The binder covers a mostly helical surface of ribonuclease VapC from candidate division NC10, where aromatic and aliphatic side chains lie among acidic, basic and polar ones. It is a nanobody of 117 residues, numbered sequentially along its chain, as is the target. All structures and binding effects here are computed predictions, not measurements.

Target sequence: MVIADTSLWIEYFKGGNEPARAALRTLIRTEQVVLVGVVLAELLQGCRSSEDADTILSNLSGLSYLETSFSTWKRAGEFSASLRRKGVTLPLSDLIIGALAIEHGYRVYTLDTHFKHIPGLKLYTPPYSPRAHKPISQA

Starting binder: QVQLAESGGGLVQPGGSLRLSCSASGGNLYFYEMGWYRQAPGKQRELVASIATLFGISTNYADSVKGRFTISRDNVEKRVYLEMNNLKPEDTAVYYCNAVQVLGEYWGQGTQVTVSS

Modelled complex:
């Protein structure tokens, strides 16, 4: 299972970075993607209209969803404190995503290099830069 | 669940123009990435043009149609258009409207475009 962060979902919805979009599309089609609350919240926070928010919800409502527990919040706070003592400051949203992935043995798919600083975190790397794919036809 | 219907296909001379229209029922096109695909006899279906959903308006075109074709959408009328100019015999195909969400993909029945030499 893979947690795609907010950066990947933004590229998906805006139609940019086709290799990254194609990789995410493959993960969705193979049921390997899980949505987390902080990603949903950040996507909704970026919306400029209720129509945009409705689009996000309509597109994401069918994905597998992973709840963030009290223990996950605690670990994210502990990660932040530990990394700061080493001179590394990350957004709390990234630390929550990282904590969830580590807890469940999942990978994070991201365009953000900050995730490399989280100890024990596995990142998803597409096996190649895929070319544009045609949708599977109906019939 | 959205249902798509294409219109505006037909027979046109080389250098001519057509405007394809795709209408939707049972849903709101605003929620979808919309696209036009085409399939010529004996060939695979290929992307012609697409228009993104959110976070800016982004369009993509096949290299073979750049500068000649324009995709647009009208969210009030629930329509997507493909303006096709300077048509060539190699543009002859069945053209399909496509609507994509994260977990859903929908196709129209197609409309024939024939560019006769």

The starting binder is the first incumbent. Its CDR1 lies along the target from E51 to N59, CDR2 reaches target F13, L43 and I56, and CDR3 meets target W9, I28 and L63.

If Y30->V and F31->Y in CDR1 and V102->I in CDR3 are introduced, binding is predicted to weaken. In the incumbent, Y30 hydrogen-bonds to target D52, F31 rests on target D54, T55 and S58, and V102 sits among target W9, F13, I28 and L63. The mutant cannot be placed reliably, so no single mutation can be blamed.

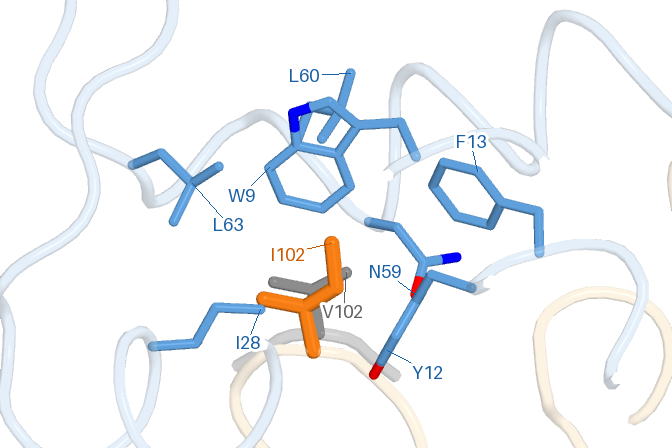
V102->I, with the old side chain gray, the new one orange, and target residues including W9, F13, I28 and L63 blue. The close-ups each come from a single predicted structure, whose polar contacts are dashed; the text goes by what most predictions agree on, which may be fewer bonds.

Carrying F55->A in CDR2 and Q101->N in CDR3, the modelled complex appears less stable than the incumbent. Binder F55 lies against target I10, F13, L43 and I56, and binder Q101 hydrogen-bonds to target S58. Shortening both may give up nonpolar packing and polar reach, although the mutant's pose is uncertain.

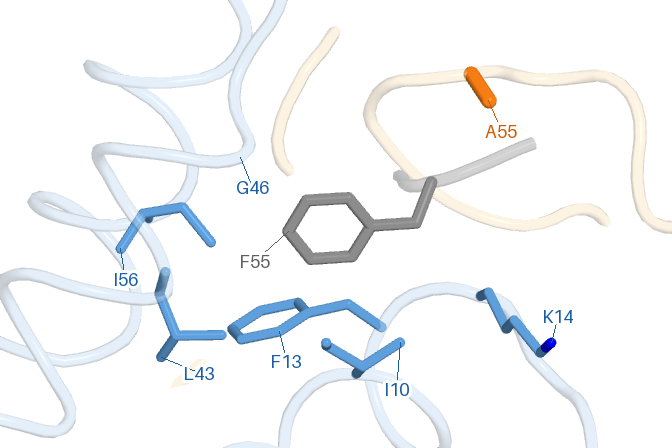
F55->A laid onto the earlier pose, near target I10, F13, L43 and I56.

The complex with the binder bearing F55->R, plus E105->F and Y106->F in CDR3, is predicted to be looser. Binder E105 only grazes target I136, and Y106 has no lasting contact. No dependable pose emerges, but a charged arginine in the nonpolar site of F55 is a plausible cost.

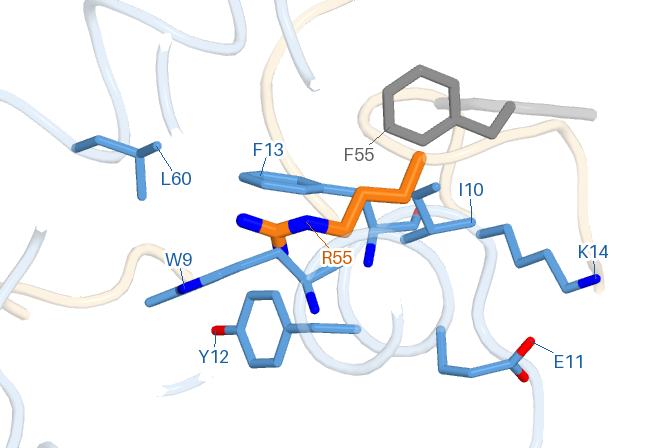
F55->R laid onto the earlier pose, near target W9, I10, F13 and K14.

Once L103->Y is made in CDR3, the computed interaction is undermined. The leucine rests on target G62 and L63. A larger, rigid ring may fit poorly so near the target backbone, though the model offers no trustworthy placement to check this.

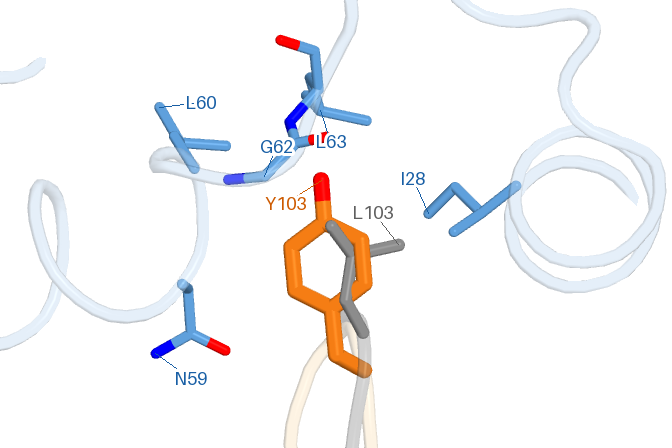
L103->Y beside target I28, N59, G62 and L63.

With F31->P and E33->N in CDR1, L54->N in CDR2 and L103->Y, the predicted hold on the target loosens. In the incumbent, E33 forms a salt bridge with target R21, and L54 touches target F13, D52, T55 and I56. The mutant has no settled pose, and the lost charge, reduced packing, proline and previously unfavorable tyrosine could all contribute.

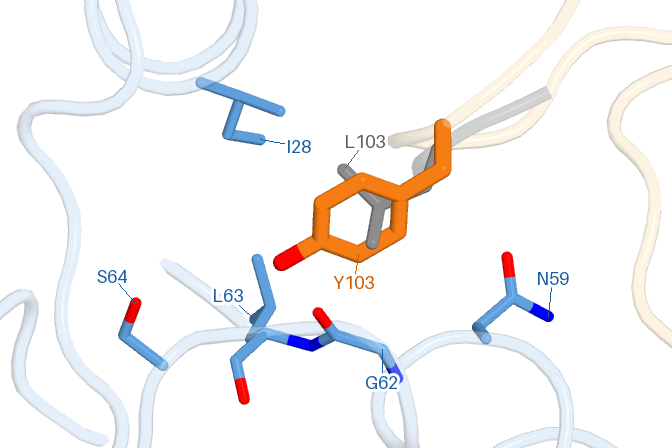
L103->Y laid onto the earlier pose, near target G62, L63 and S64.

The binder bearing L54->Y is predicted to underperform the incumbent. Besides its side-chain packing, L54 makes a backbone-to-backbone hydrogen bond with target F13. Tyrosine may be too bulky for that arrangement, but its own contacts cannot be assigned.

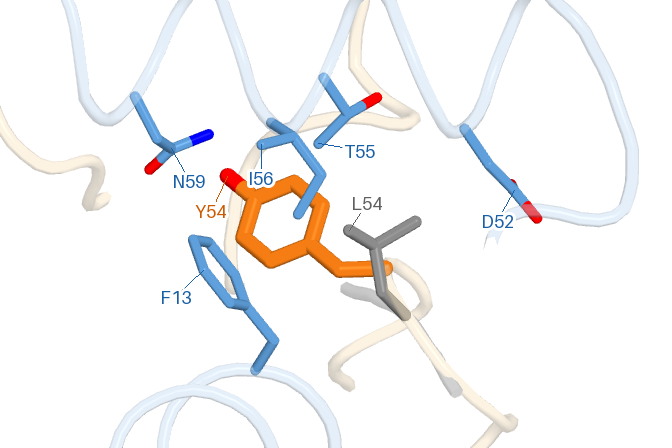
L54->Y laid onto the earlier pose, near target F13, D52, T55 and I56.

If Y30->H is introduced, binding is expected to improve. Tyrosine lies on target E51, D52 and T55 and hydrogen-bonds to D52. Histidine keeps the E51 contact and makes a backbone hydrogen bond with target T55. The smaller polar ring may suit this acidic stretch better, and the mutant becomes the incumbent.

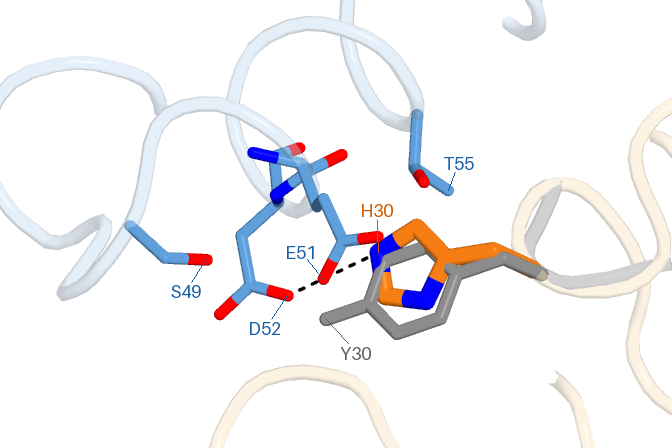
Y30->H beside target S49, E51, D52 and T55.

Carrying L54->H, F55->Y and E105->G, the modelled complex appears far less stable than the incumbent. Two neighboring nonpolar residues that touch target F13 become more polar, and binder E105, which now pairs with target R29, loses its charge. Without a reliable pose, these effects cannot be separated.

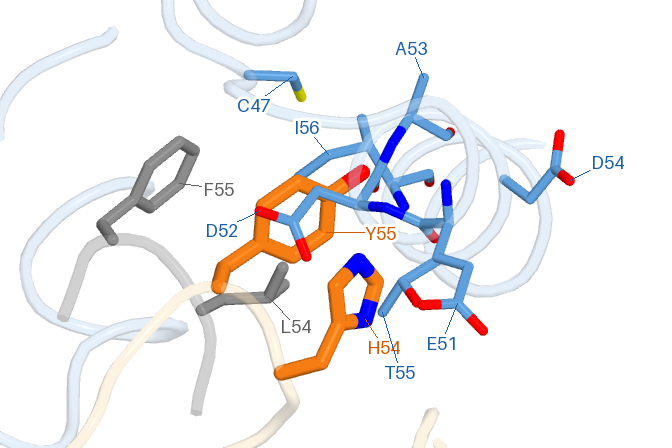
F55->Y and L54->H laid onto the earlier pose, near target C47, D52, T55 and I56.

The complex with the binder bearing F55->Y and S58->N, both in CDR2, is predicted to be tighter. Tyrosine keeps the ring's contacts with target I10, F13, L43, G46 and I56 and adds a hydrogen bond to the L43 backbone. Binder N58 retains the serine's bond to the target K14 backbone and also packs against K14, as does binder A52. Either mutation may help, and both are kept. Tyrosine at 55 is therefore unlikely to explain the preceding loss by itself.

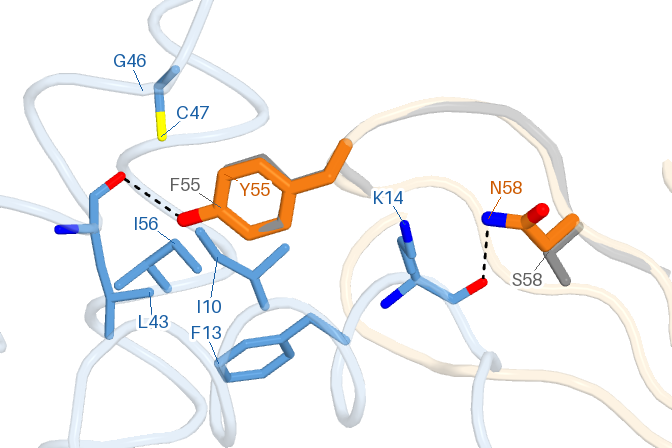
F55->Y and S58->N near target I10, F13, K14, L43 and I56.

Once E105->G is made alone, the computed interaction is strengthened. Neither this incumbent's glutamate nor the glycine touches the target steadily, so local contacts do not explain the gain. The pose shifts: binder N28 gains a hydrogen bond to target S58, while binder H30 leaves target E51 for D54 and T55, which binder F31 no longer touches. The glycine is carried forward.

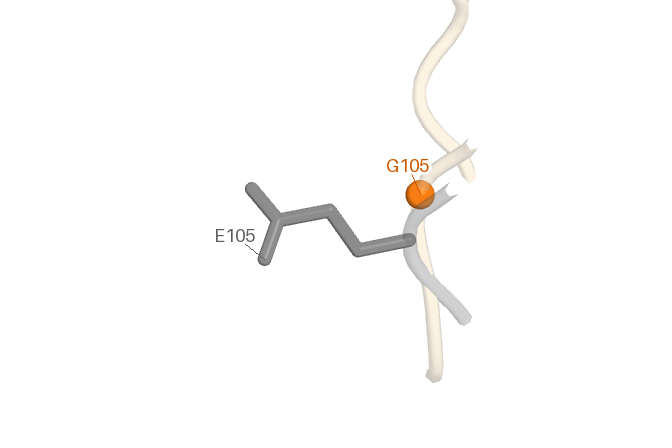
E105->G, with no target residue close enough to be drawn.

With M34->E in CDR1, A52->N and T53->V in CDR2 and V100->E in CDR3, the predicted hold on the target tightens. Binder N52 keeps the contact with target K14 and adds a hydrogen bond to the target F13 backbone. V53 makes a backbone hydrogen bond with target R48, which threonine only brushes. E100 forms a salt bridge with target K134 where valine has no steady partner, and binder E33 and Y37 also engage that lysine. Binder position 34 makes no steady contact either way. The added polar pairing probably helps, and all four mutations enter the incumbent together.

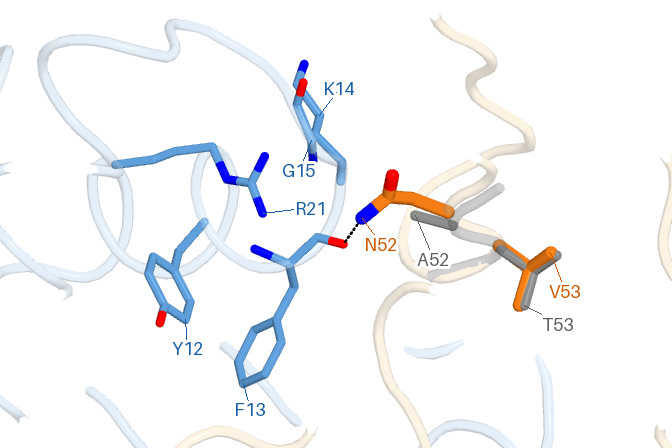
A52->N and T53->V near target Y12, F13, K14 and R21.

The binder bearing Y32->F in CDR1, L54->H and G105->E is predicted to outperform the incumbent. F32 stays on target Y12 and F13 without the hydroxyl's bond to Y12. H54 gives up leucine's contact with target F13, hydrogen-bonds to target D52 and touches target T55 and I56. The restored E105 pairs with target R29 and hydrogen-bonds to target S137. Elsewhere, binder E100 gains a salt bridge with target R25, and V53 loses its bond to target R48. All three mutations are kept, and their mixed history suggests that the value of H54 and E105 depends on the rest of the binder.

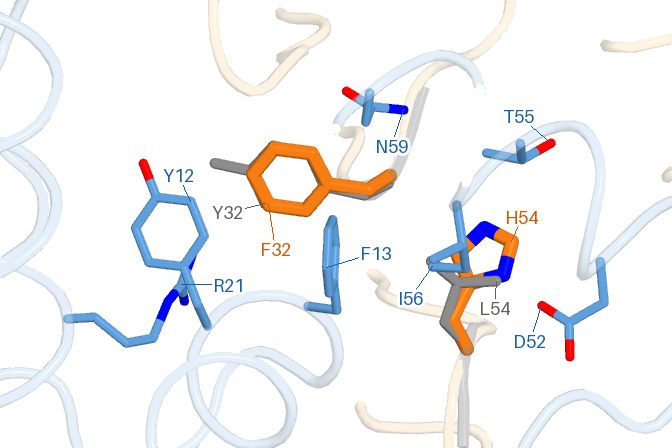
L54->H and Y32->F near target Y12, F13, D52, T55 and I56.

If N52->A, H54->L, Y55->F and E100->L are introduced, binding is predicted to weaken. CDR2 packing survives, but the hydrogen bonds to target D52 and to the backbones of target F13 and L43 disappear. L100 merely skims target R21, in place of salt bridges with target R25 and K134. Nonpolar contact apparently cannot replace this set of polar links.

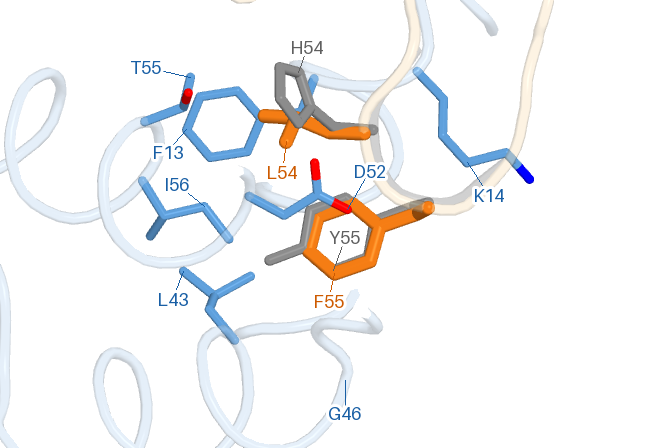
Y55->F and H54->L near target F13, L43, D52 and I56.

Carrying F32->R and Y55->I, the modelled complex appears far less stable than the incumbent. One mutation removes the ring on target Y12 and F13, and the other removes the ring whose hydroxyl reaches target L43. Lost aromatic packing is a likely cause, though the mutant's placement is unresolved.

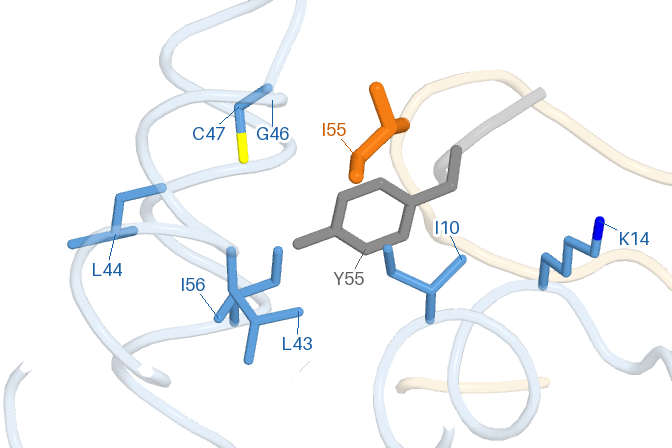
Y55->I beside target I10, L43, G46 and I56.

The complex with the binder bearing Y55->G is predicted to be far looser. Glycine has no side chain to fill the space among target I10, F13, L43, G46 and I56, and it may make CDR2 more flexible. No credible pose remains, and this single mutation points to Y55 as an anchor.

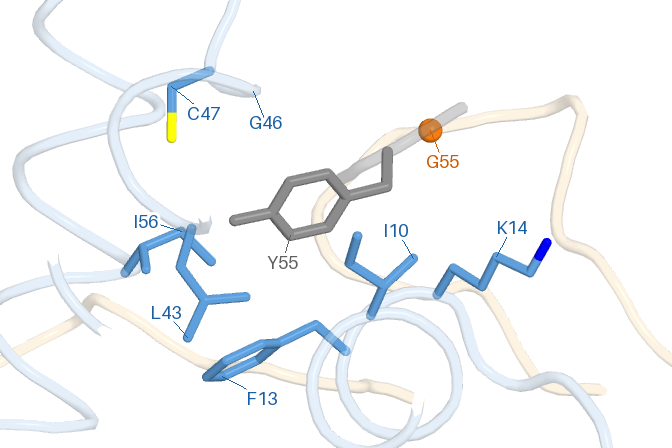
Y55->G laid onto the earlier pose, near target I10, F13, L43 and I56.

Once N28->T in CDR1, H54->R and V102->M are made, the computed interaction is undermined. T28 loses the hydrogen bond to target S58. R54 hardly reaches target D52 despite their opposite charges, and histidine's bond is gone. Methionine keeps all of valine's partners, so the cost more plausibly lies at binder positions 28 and 54.

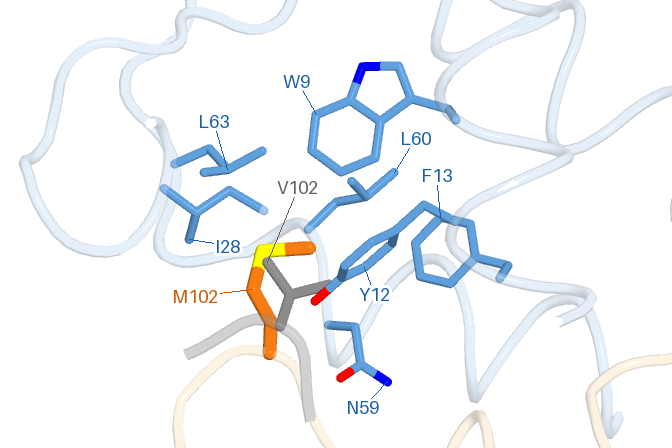
V102->M beside target W9, F13, I28, N59 and L63.

With N28->T and V102->K, the predicted hold on the target loosens greatly. T28 again loses target S58. K102 keeps the backbone hydrogen bond with target N59 but none of the packing on target W9, F13, I28 and L63. The contrast with methionine suggests that this patch tolerates length better than charge, although neither is tested alone.

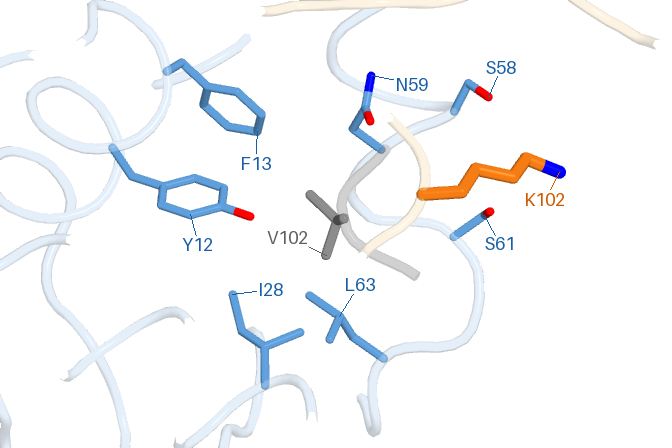
V102->K beside target Y12, F13, I28, N59 and L63.

The best design overall is the incumbent carrying Y30->H, Y32->F, M34->E, A52->N, T53->V, L54->H, F55->Y, S58->N and V100->E. It is predicted to bind far better than the start, with a confidently modelled interface.

Final binder: QVQLAESGGGLVQPGGSLRLSCSASGGNLHFFEEGWYRQAPGKQRELVASINVHYGINTNYADSVKGRFTISRDNVEKRVYLEMNNLKPEDTAVYYCNAEQVLGEYWGQGTQVTVSS

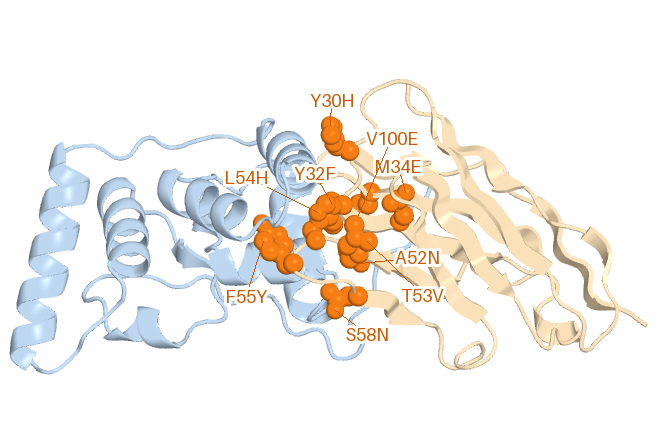
The whole final complex, with the target pale blue, the binder pale orange and side chains that differ from the start as orange spheres.

The predictions favor two packing anchors on the binder. Position 55 wants an aromatic ring among target I10, F13, L43 and I56, with tyrosine also able to bond to the backbone. Position 102 wants a nonpolar side chain such as valine against target W9, F13, I28 and L63. Binder F32 and L103 extend this packing.

Around the anchors, the predictions favor matched polar partners: binder N28 and H30 at target S58 and T55, binder H54 at target D52, and binder N52 and N58 at the backbone of target F13 and K14. Glutamates at binder positions 33, 100 and 105 meet target R21, R25, R29 and K134, though the benefit at 105 depends on context. Most of these residues are supported only in combination. The models argue against removing the ring at binder position 55 or placing tyrosine at 54 or 103 and, less directly, against positive charge at 32, 54, 55 or 102.